User: The target is NADH dehydrogenase [ubiquinone] 1 alpha subcomplex subunit 8 from Dictyostelium: MESFTRAELVAQRDGVWAVCGEVFEAYEKCRMEKGSDPELCLRESTAVVGCSQKVMREIVKNCQKELNESVKCIEENNMRTIPCEEENKAFNECFDKLVAPKFL

The starting nanobody is: QVQLVESGGGLVQAGGSLRLSCAASGLFALVNNVGWFRQAPGKEREFVAAILGSGRLVYADSVKGRFTISRDNSKNTQYLQMNSLKPEDTAVYYCAAGISGSGDGGLRLAYWGQGTQVTVSS

Backbone model:
């Protein structure tokens, strides 16, 4: 299991959501209907983890430099992303070019 | 199972426009990401454009400003509007869809159509 800091998860969140959003929504729907017992929605939570890990692996493989700069800015700004728009833009450009097409 | 059917290709003069359509049947509602690739003879498949599940639009640098991708979920159809066409855009265009797999979070149960030919003459 890959281990990411909070800032690393924040920096990647929009890209992961863009690719995996339907899986996240299916998991949330299951939790709303069946409750928070981890055994009741295990299939859905496994899908969330797997999708997220695959996207994050491609991010690290193809966009590590841009990710690191976005993370550094977010850490320096108390986990806020608004002060980091240029770093986030550079990351998103790398994501769109090198990561997003791999999930078609 | 999902089937994708492209249409709208053809012959057009440089500077012209075409609109490609990709209709999906079957369980297309489970598809989160849709897009287009193209392949010219003797070349590798090239990414063209995508709509990600969030609605985020992604374009290859070679088509930015000239092509527009859109989708109509009520018709299970995506579109590629191609303007200012160049001879370099000549290729077979394939619509593509990414399906999230259950169990391992497996993306890339990829579905492609049979392709539609676009030929841009000088």
């Amino acid at each position: 299991m890959e281990s990411f800091t909070r800032a690393e998860l924040v920096a990647q969140r929009d890209g992961v959501w863009a690719v995996c959003g339907e899986v996240f929504e299916a998991y949330e729907k299951c939790r709303m209907e069946k409750g928070s017992d981890p055994e009741l929605c295990l299939r859905e939570s496994t899908a969330v983890v797997g999708c997220s890990q695959k996207v994050m692996r491609e991010i690290v493989k193809n966009c590590q430099k841009e990710l690191n700069e976005s993370v550094k800015c977010i850490e320096e700004n108390n986990m806020r992303t608004i002060p980091c728009e240029e770093e986030n833009k550079a990351f998103n450009e790398c994501f769109d070019k090198l990561v997003a097409p791999k999930f078609l | 199972q999902v089937q994708l059917v492209e249409s709208g290709g053809g012959l057009v003069q440089a500077g012209g426009s075409l609109r490609l359509s990709c209709a999906a049947s079957g369980l297309f509602a489970l598809v989160n990401n849709v897009g287009w690739f193209r392949q010219a003879p003797g070349k590798e498949r090239e990414f063209v454009a995508a709509i990600l599940g969030s609605g985020r639009l992604v374009y290859a640098d070679s088509v930015k400003g000239r092509f527009t991708i859109s989708r109509d979920n009520s018709k299970n159809t995506q579109y590629l509007q191609m303007n200012s066409l160049k001879p370099e855009d000549t290729a077979v265009y394939y619509c593509a869809a990414g399906i999230s797999g259950s169990g391992d979070g497996g993306l890339r149960l990829a579905y492609w159509g049979q392709g539609t030919q676009v030929t841009v003459s000088s």

Where does it sit?

Reply: On a mostly helical surface, with CDR2 near target A18 and D96, CDR1 near target E22, and the framework against target L104. Numbering is sequential along each chain. All structures here are computed, so every binding effect is a prediction. Each variant is compared with the parent sequence, the best design so far.

User: What does G53S/R56Y/G98R/D104S do?

Reply: In CDR2, G53 hydrogen-bonds to target A18, backbone to backbone, and R56 salt-bridges target D96; in CDR3, G98 and D104 only graze the target. The predicted effect is negative. S53 bonds to target V19's backbone and R98 grips target F103 and L104, but Y56 trades the salt bridge for a hydrogen bond, a possible cost.

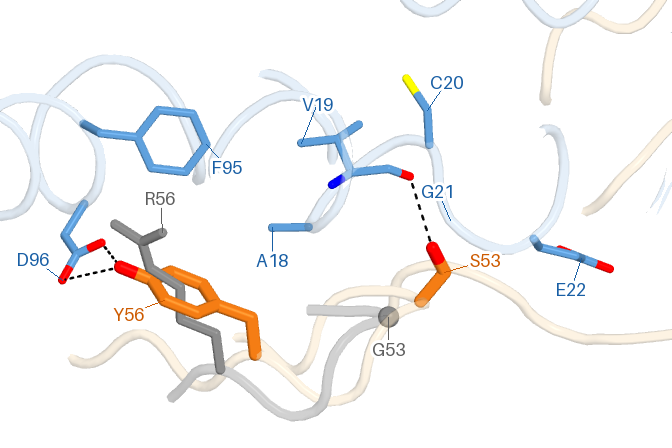
R56Y and G53S near target A18, V19 and D96, with old side chains gray, new ones orange and target residues blue. In every panel, a dashed line is a polar contact in that particular model; some don't hold up in repeat predictions, and the text doesn't count them.

User: And V31Y/R56Q?

Reply: V31 in CDR1 brushes target E22, while R56 pairs with target D96. This is a much poorer predicted binder, with no reliable placement. Losing the charge may matter, though the tyrosine could also be responsible.

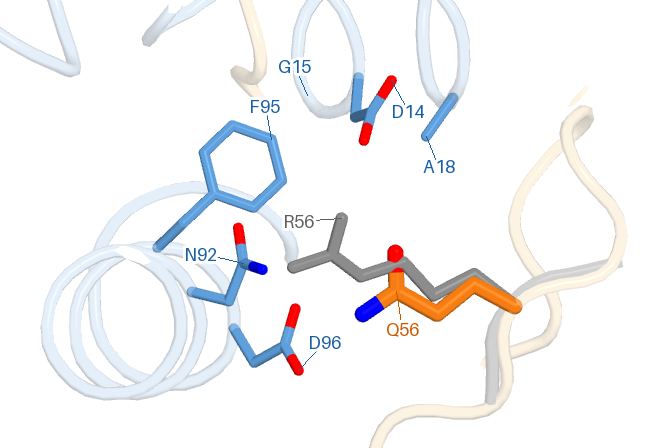
R56Q overlaid on the parent pose near target N92 and D96.

User: What about R56T/G105A/G106N/L107I?

Reply: Besides R56's salt bridge, this involves CDR3: G105 bonds to target C51's backbone, G106 is free, and L107 rests on target F103. The predicted effect is strongly negative. No dependable pose emerges; replacing glycines may restrict the loop.

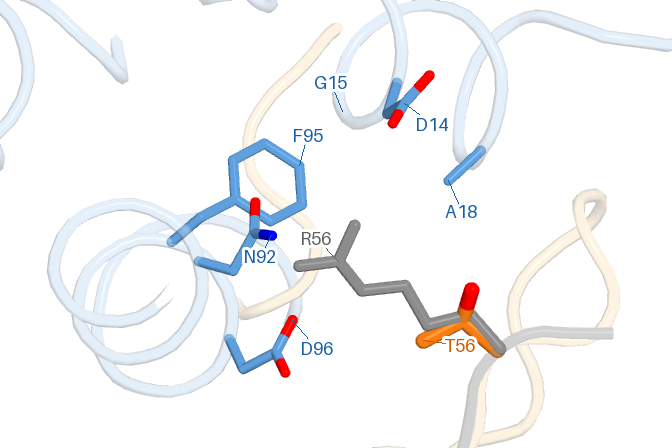
R56T overlaid on the parent pose near target F95 and D96.

User: V58R?

Reply: V58 in CDR2 lies against target D96. Arginine makes a far poorer predicted binder, without a settled pose. Despite the nearby acid, it is probably too bulky here.

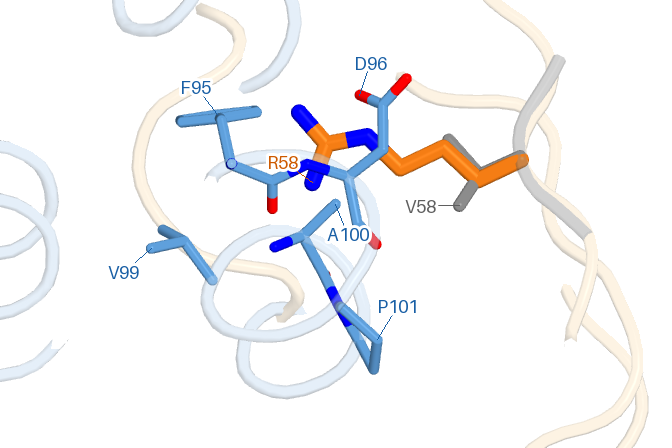
V58R overlaid on the parent pose near target D96 and A100.

User: How about G101D?

Reply: G101 in CDR3 has no lasting target contact. The predicted effect is positive, and this becomes the parent sequence. D101 makes none either, but G106's backbone now bonds to target K54, suggesting an indirect effect on loop shape.

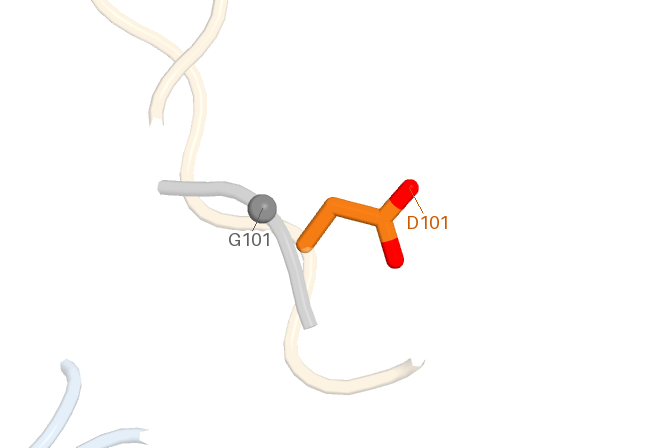
G101D, with no target residue close enough to draw.

User: What happens with R56Y/G98I/S102R/G103R?

Reply: R56 touches target A18 and D96. G98 skims target F103 and L104, and S102 and G103 skim target R43. The result is a much poorer predicted binder with no credible pose. The salt-bridging arginine is gone, and the new ones may repel target R43.

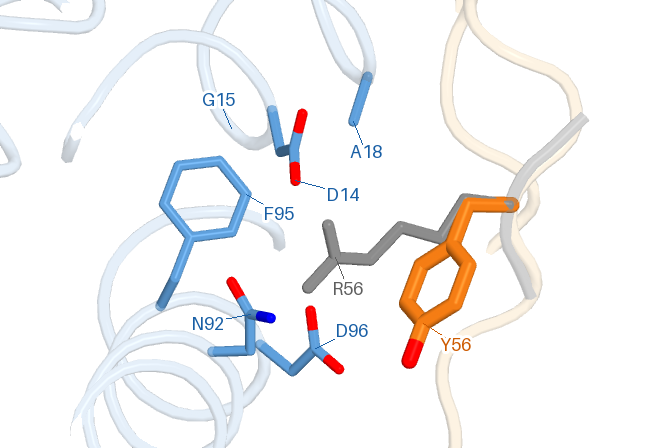
R56Y overlaid on the parent pose near target A18 and D96.

User: And L52G/S54M?

Reply: In CDR2, L52 packs against target A18 and A100, and S54 against target W17 and A18. The predicted effect is strongly negative. The nanobody shifts, with M54 reaching target A11, D14 and F91. Removing leucine plausibly costs a hydrophobic anchor.

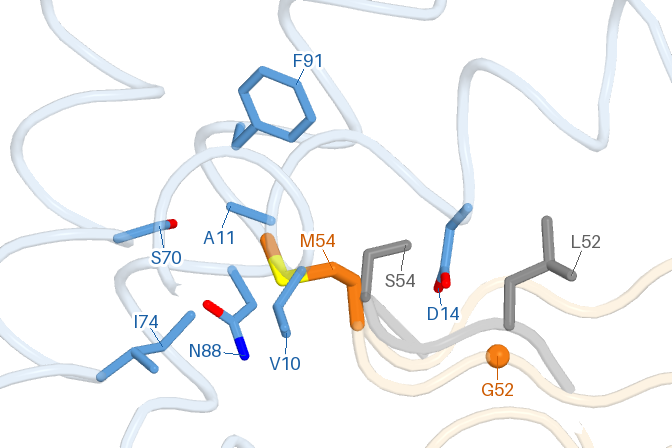
S54M and L52G near target A11, D14 and F91, with the old binder overlaid on the new pose.

User: What does N33A do?

Reply: N33 in CDR1 hydrogen-bonds to target F103's backbone. Alanine gives a far poorer predicted binder whose position is uncertain, probably because a methyl group cannot supply that bond.

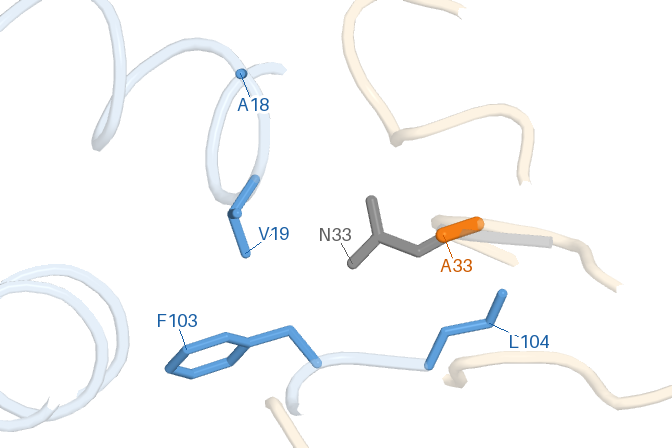
N33A near target V19 and F103.

User: G53L?

Reply: G53 makes the backbone bond to target A18. The predicted effect is sharply negative, leaving no trustworthy pose. A branched, nonpolar side chain may fit badly beside target E22.

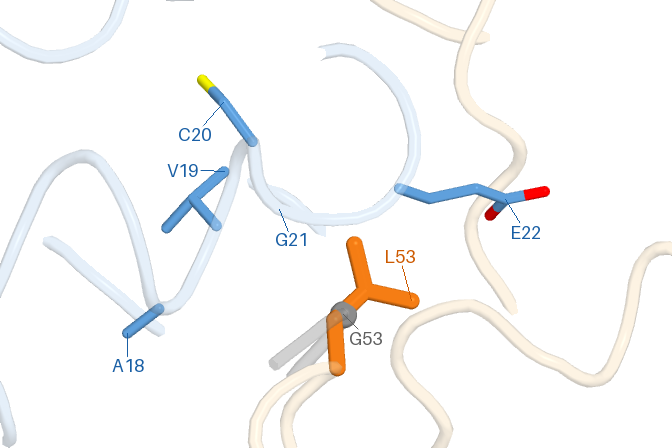
G53L near target A18, G21 and E22.

User: What about G53Y/G98R?

Reply: G53 bonds to target A18, and G98 only grazes target F103 and L104. This is a better predicted binder and the new parent sequence. Y53 keeps the backbone bond, lies along target G21 and E22, and hydrogen-bonds to target E25. R98 bonds to the backbone of target K102, F103 and L104. A flat, polar-tipped ring may fit where leucine does not, while arginine suits exposed carbonyls. Neither change is isolated.

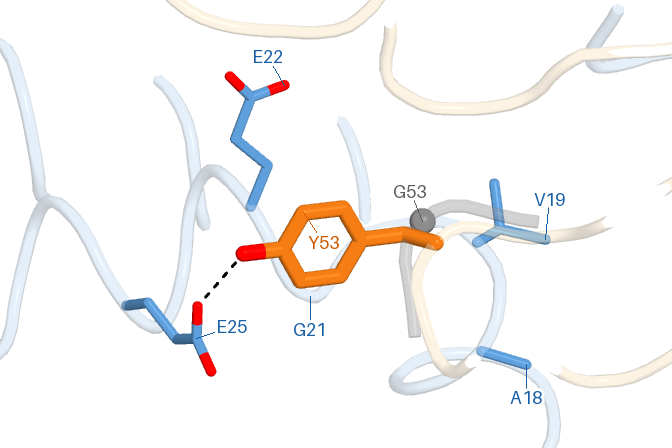
G53Y near target G21, E22 and E25.

User: And L52Y/S102F?

Reply: L52 sits on target A18 and A100; S102 has no stable contact. The predicted effect is neutral, so the parent sequence stays. Y52 bonds to target A100's backbone and F102 covers target V23, A26 and E44. Lost bonds from S54 and R98 may offset these gains.

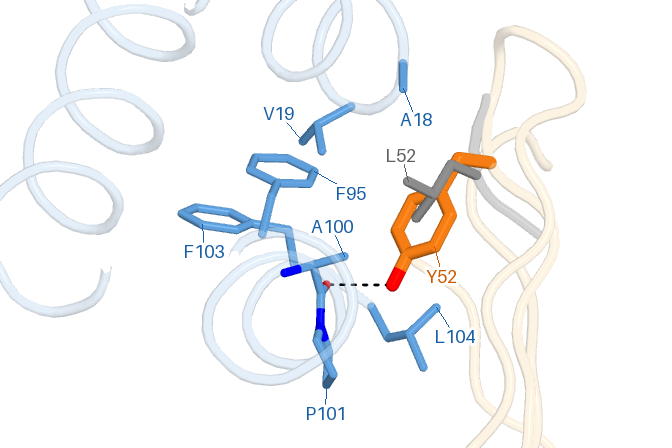
L52Y near target A18, V19 and A100.

User: How does N33I fare?

Reply: In this parent sequence, N33 bonds to target V19's backbone. Isoleucine makes a much poorer predicted binder. I33 holds no steady contact, and S54 loses its bond to target A18. Together with N33A, this suggests the polar amide matters.

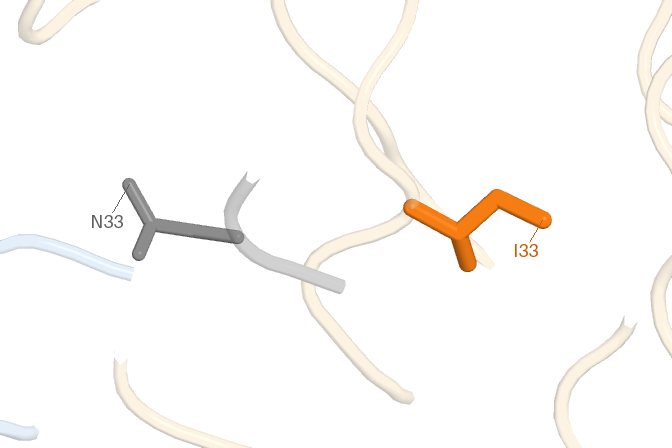
N33I, with the old binder overlaid on the new pose and no target residue close enough to draw.

User: Y53N/S54L/G105D/L107M?

Reply: Y53 spans target G21, E22 and E25, and S54 bonds to target A18. G105 brushes target A47, and L107 touches target V19 and C51. The predicted effect is negative. D105 gains a salt bridge to target K54, but N53 no longer reaches target E22 or E25 and L54 loses the backbone bond, which may outweigh it.

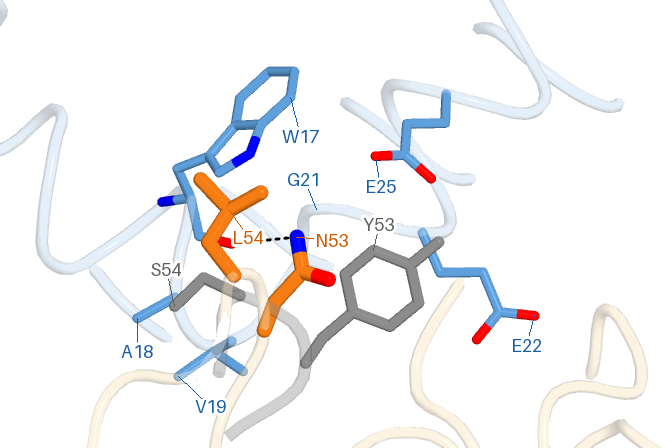
Y53N and S54L near target W17, A18 and E25.

User: What about L52G/R56L/G105L/G106Y?

Reply: L52 and R56 hold target A18, A100 and D96, while both glycines lightly touch target A47. This is a far poorer predicted binder, with no convincing placement. It probably strips CDR2's anchors while crowding CDR3.

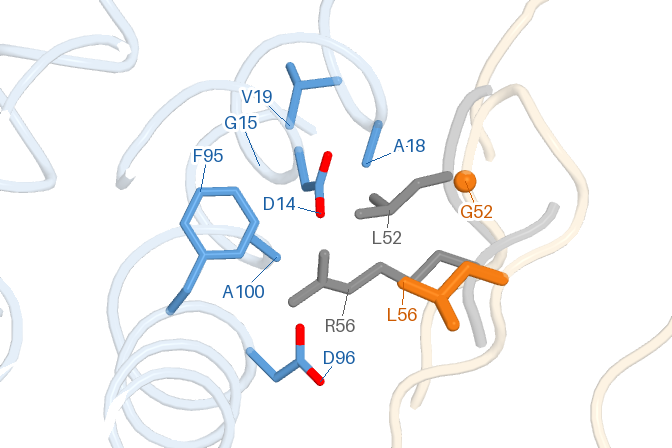
R56L and L52G overlaid on the parent pose near target A18, D96 and A100.

User: And A29S/L52Y/S102F/A110P?

Reply: A29 in CDR1 and S102 lack steady contacts, L52 rests on target A18 and A100, and A110 in CDR3 grazes target L104. The predicted effect is positive, making this the parent sequence. Y52 and F102 sit much as in L52Y/S102F. That pair alone is neutral, so A29S, A110P or both appear to contribute. Neither adds a contact; proline might stiffen the loop.

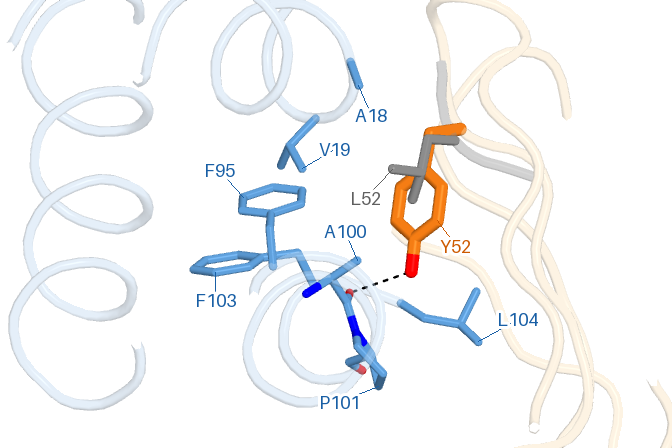
L52Y near target V19, A100 and L104.

User: What does F102V do?

Reply: F102 covers target V23, A26 and E44. The predicted effect is negligible, and F102 stays. V102 touches target R43 and E44, so a ring seems optional here.

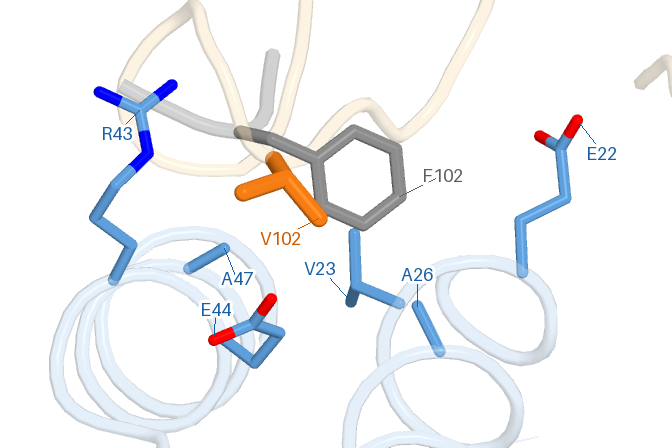
F102V near target V23, R43 and E44.

User: N32T/A50P/Y52N/S54T?

Reply: N32 in CDR1 hydrogen-bonds to target E22, A50 touches target L104, Y52 bonds to target A100, and S54 to target A18. The variant is a much poorer predicted binder, lacking a reliable pose. Losing the ring or distorting the strand with proline could each explain it.

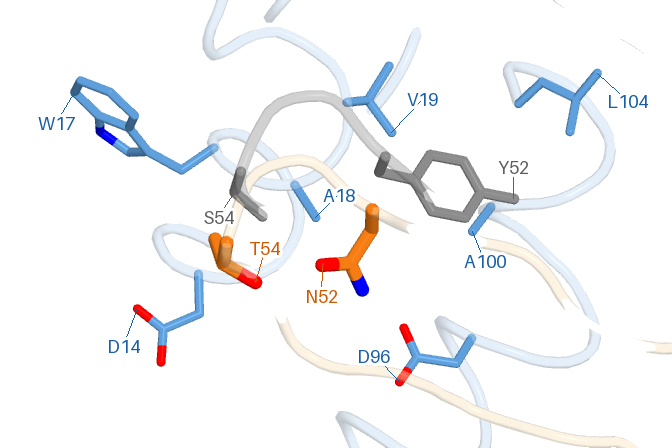
Y52N and S54T overlaid on the parent pose near target A18 and A100.

User: And N32D?

Reply: N32's amide bonds to target E22. The predicted effect is negative. D32 puts a negative charge beside that glutamate, so repulsion likely replaces the hydrogen bond.

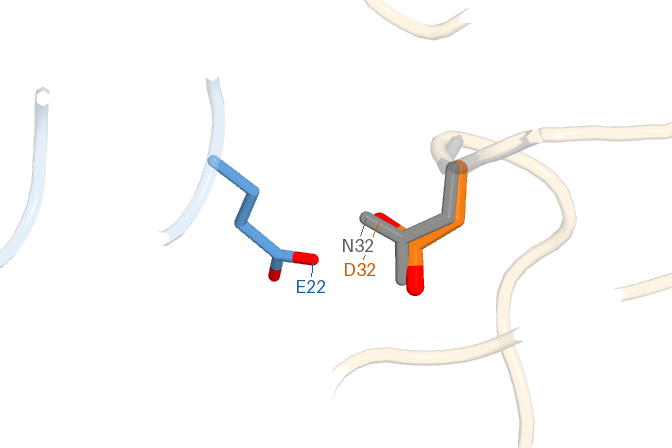
N32D beside target E22.

User: Which design comes out best, and what does this target want?

Reply: The design carrying A29S/L52Y/G53Y/G98R/G101D/S102F/A110P, a far better predicted binder than the start: QVQLVESGGGLVQAGGSLRLSCAASGLFSLVNNVGWFRQAPGKEREFVAAIYYSGRLVYADSVKGRFTISRDNSKNTQYLQMNSLKPEDTAVYYCAARISDFGDGGLRLPYWGQGTQVTVSS

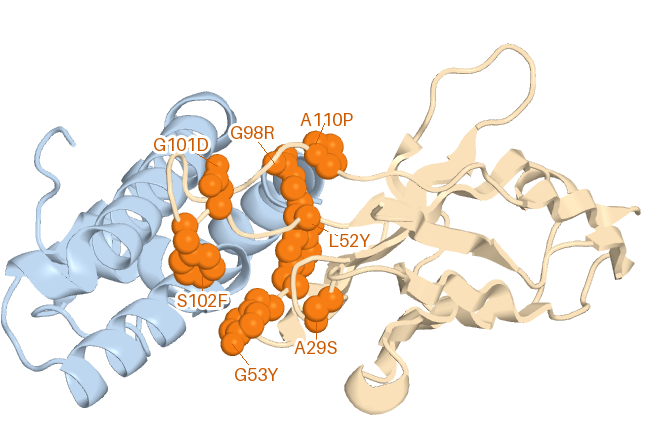
The whole final complex, target pale blue and binder pale orange, with side chains that differ from the start as orange spheres.

The predictions favor asparagines at binder positions 32 and 33, bonding to target E22 and to the backbone of target V19 and F103. In CDR2, they favor leucine or tyrosine at 52 over target A18 and A100, serine at 54, and compact valine at 58. R56 pairs with target D96, and every variant replacing it fares worse, though always alongside other changes.

Y53, reaching target E25, and R98, bonding to the target's C-terminal backbone, are favored together. Framework F37 and F47 pack against target L104, and L107 against target C51 and F103. Away from direct contact, the predictions favor D101, while position 102 accepts phenylalanine or valine.

They disfavor an acid at 32, alanine or isoleucine at 33, leucine at 53 and arginine at 58. Less certainly, they argue against shrinking residue 52 or replacing the glycines at 105 and 106.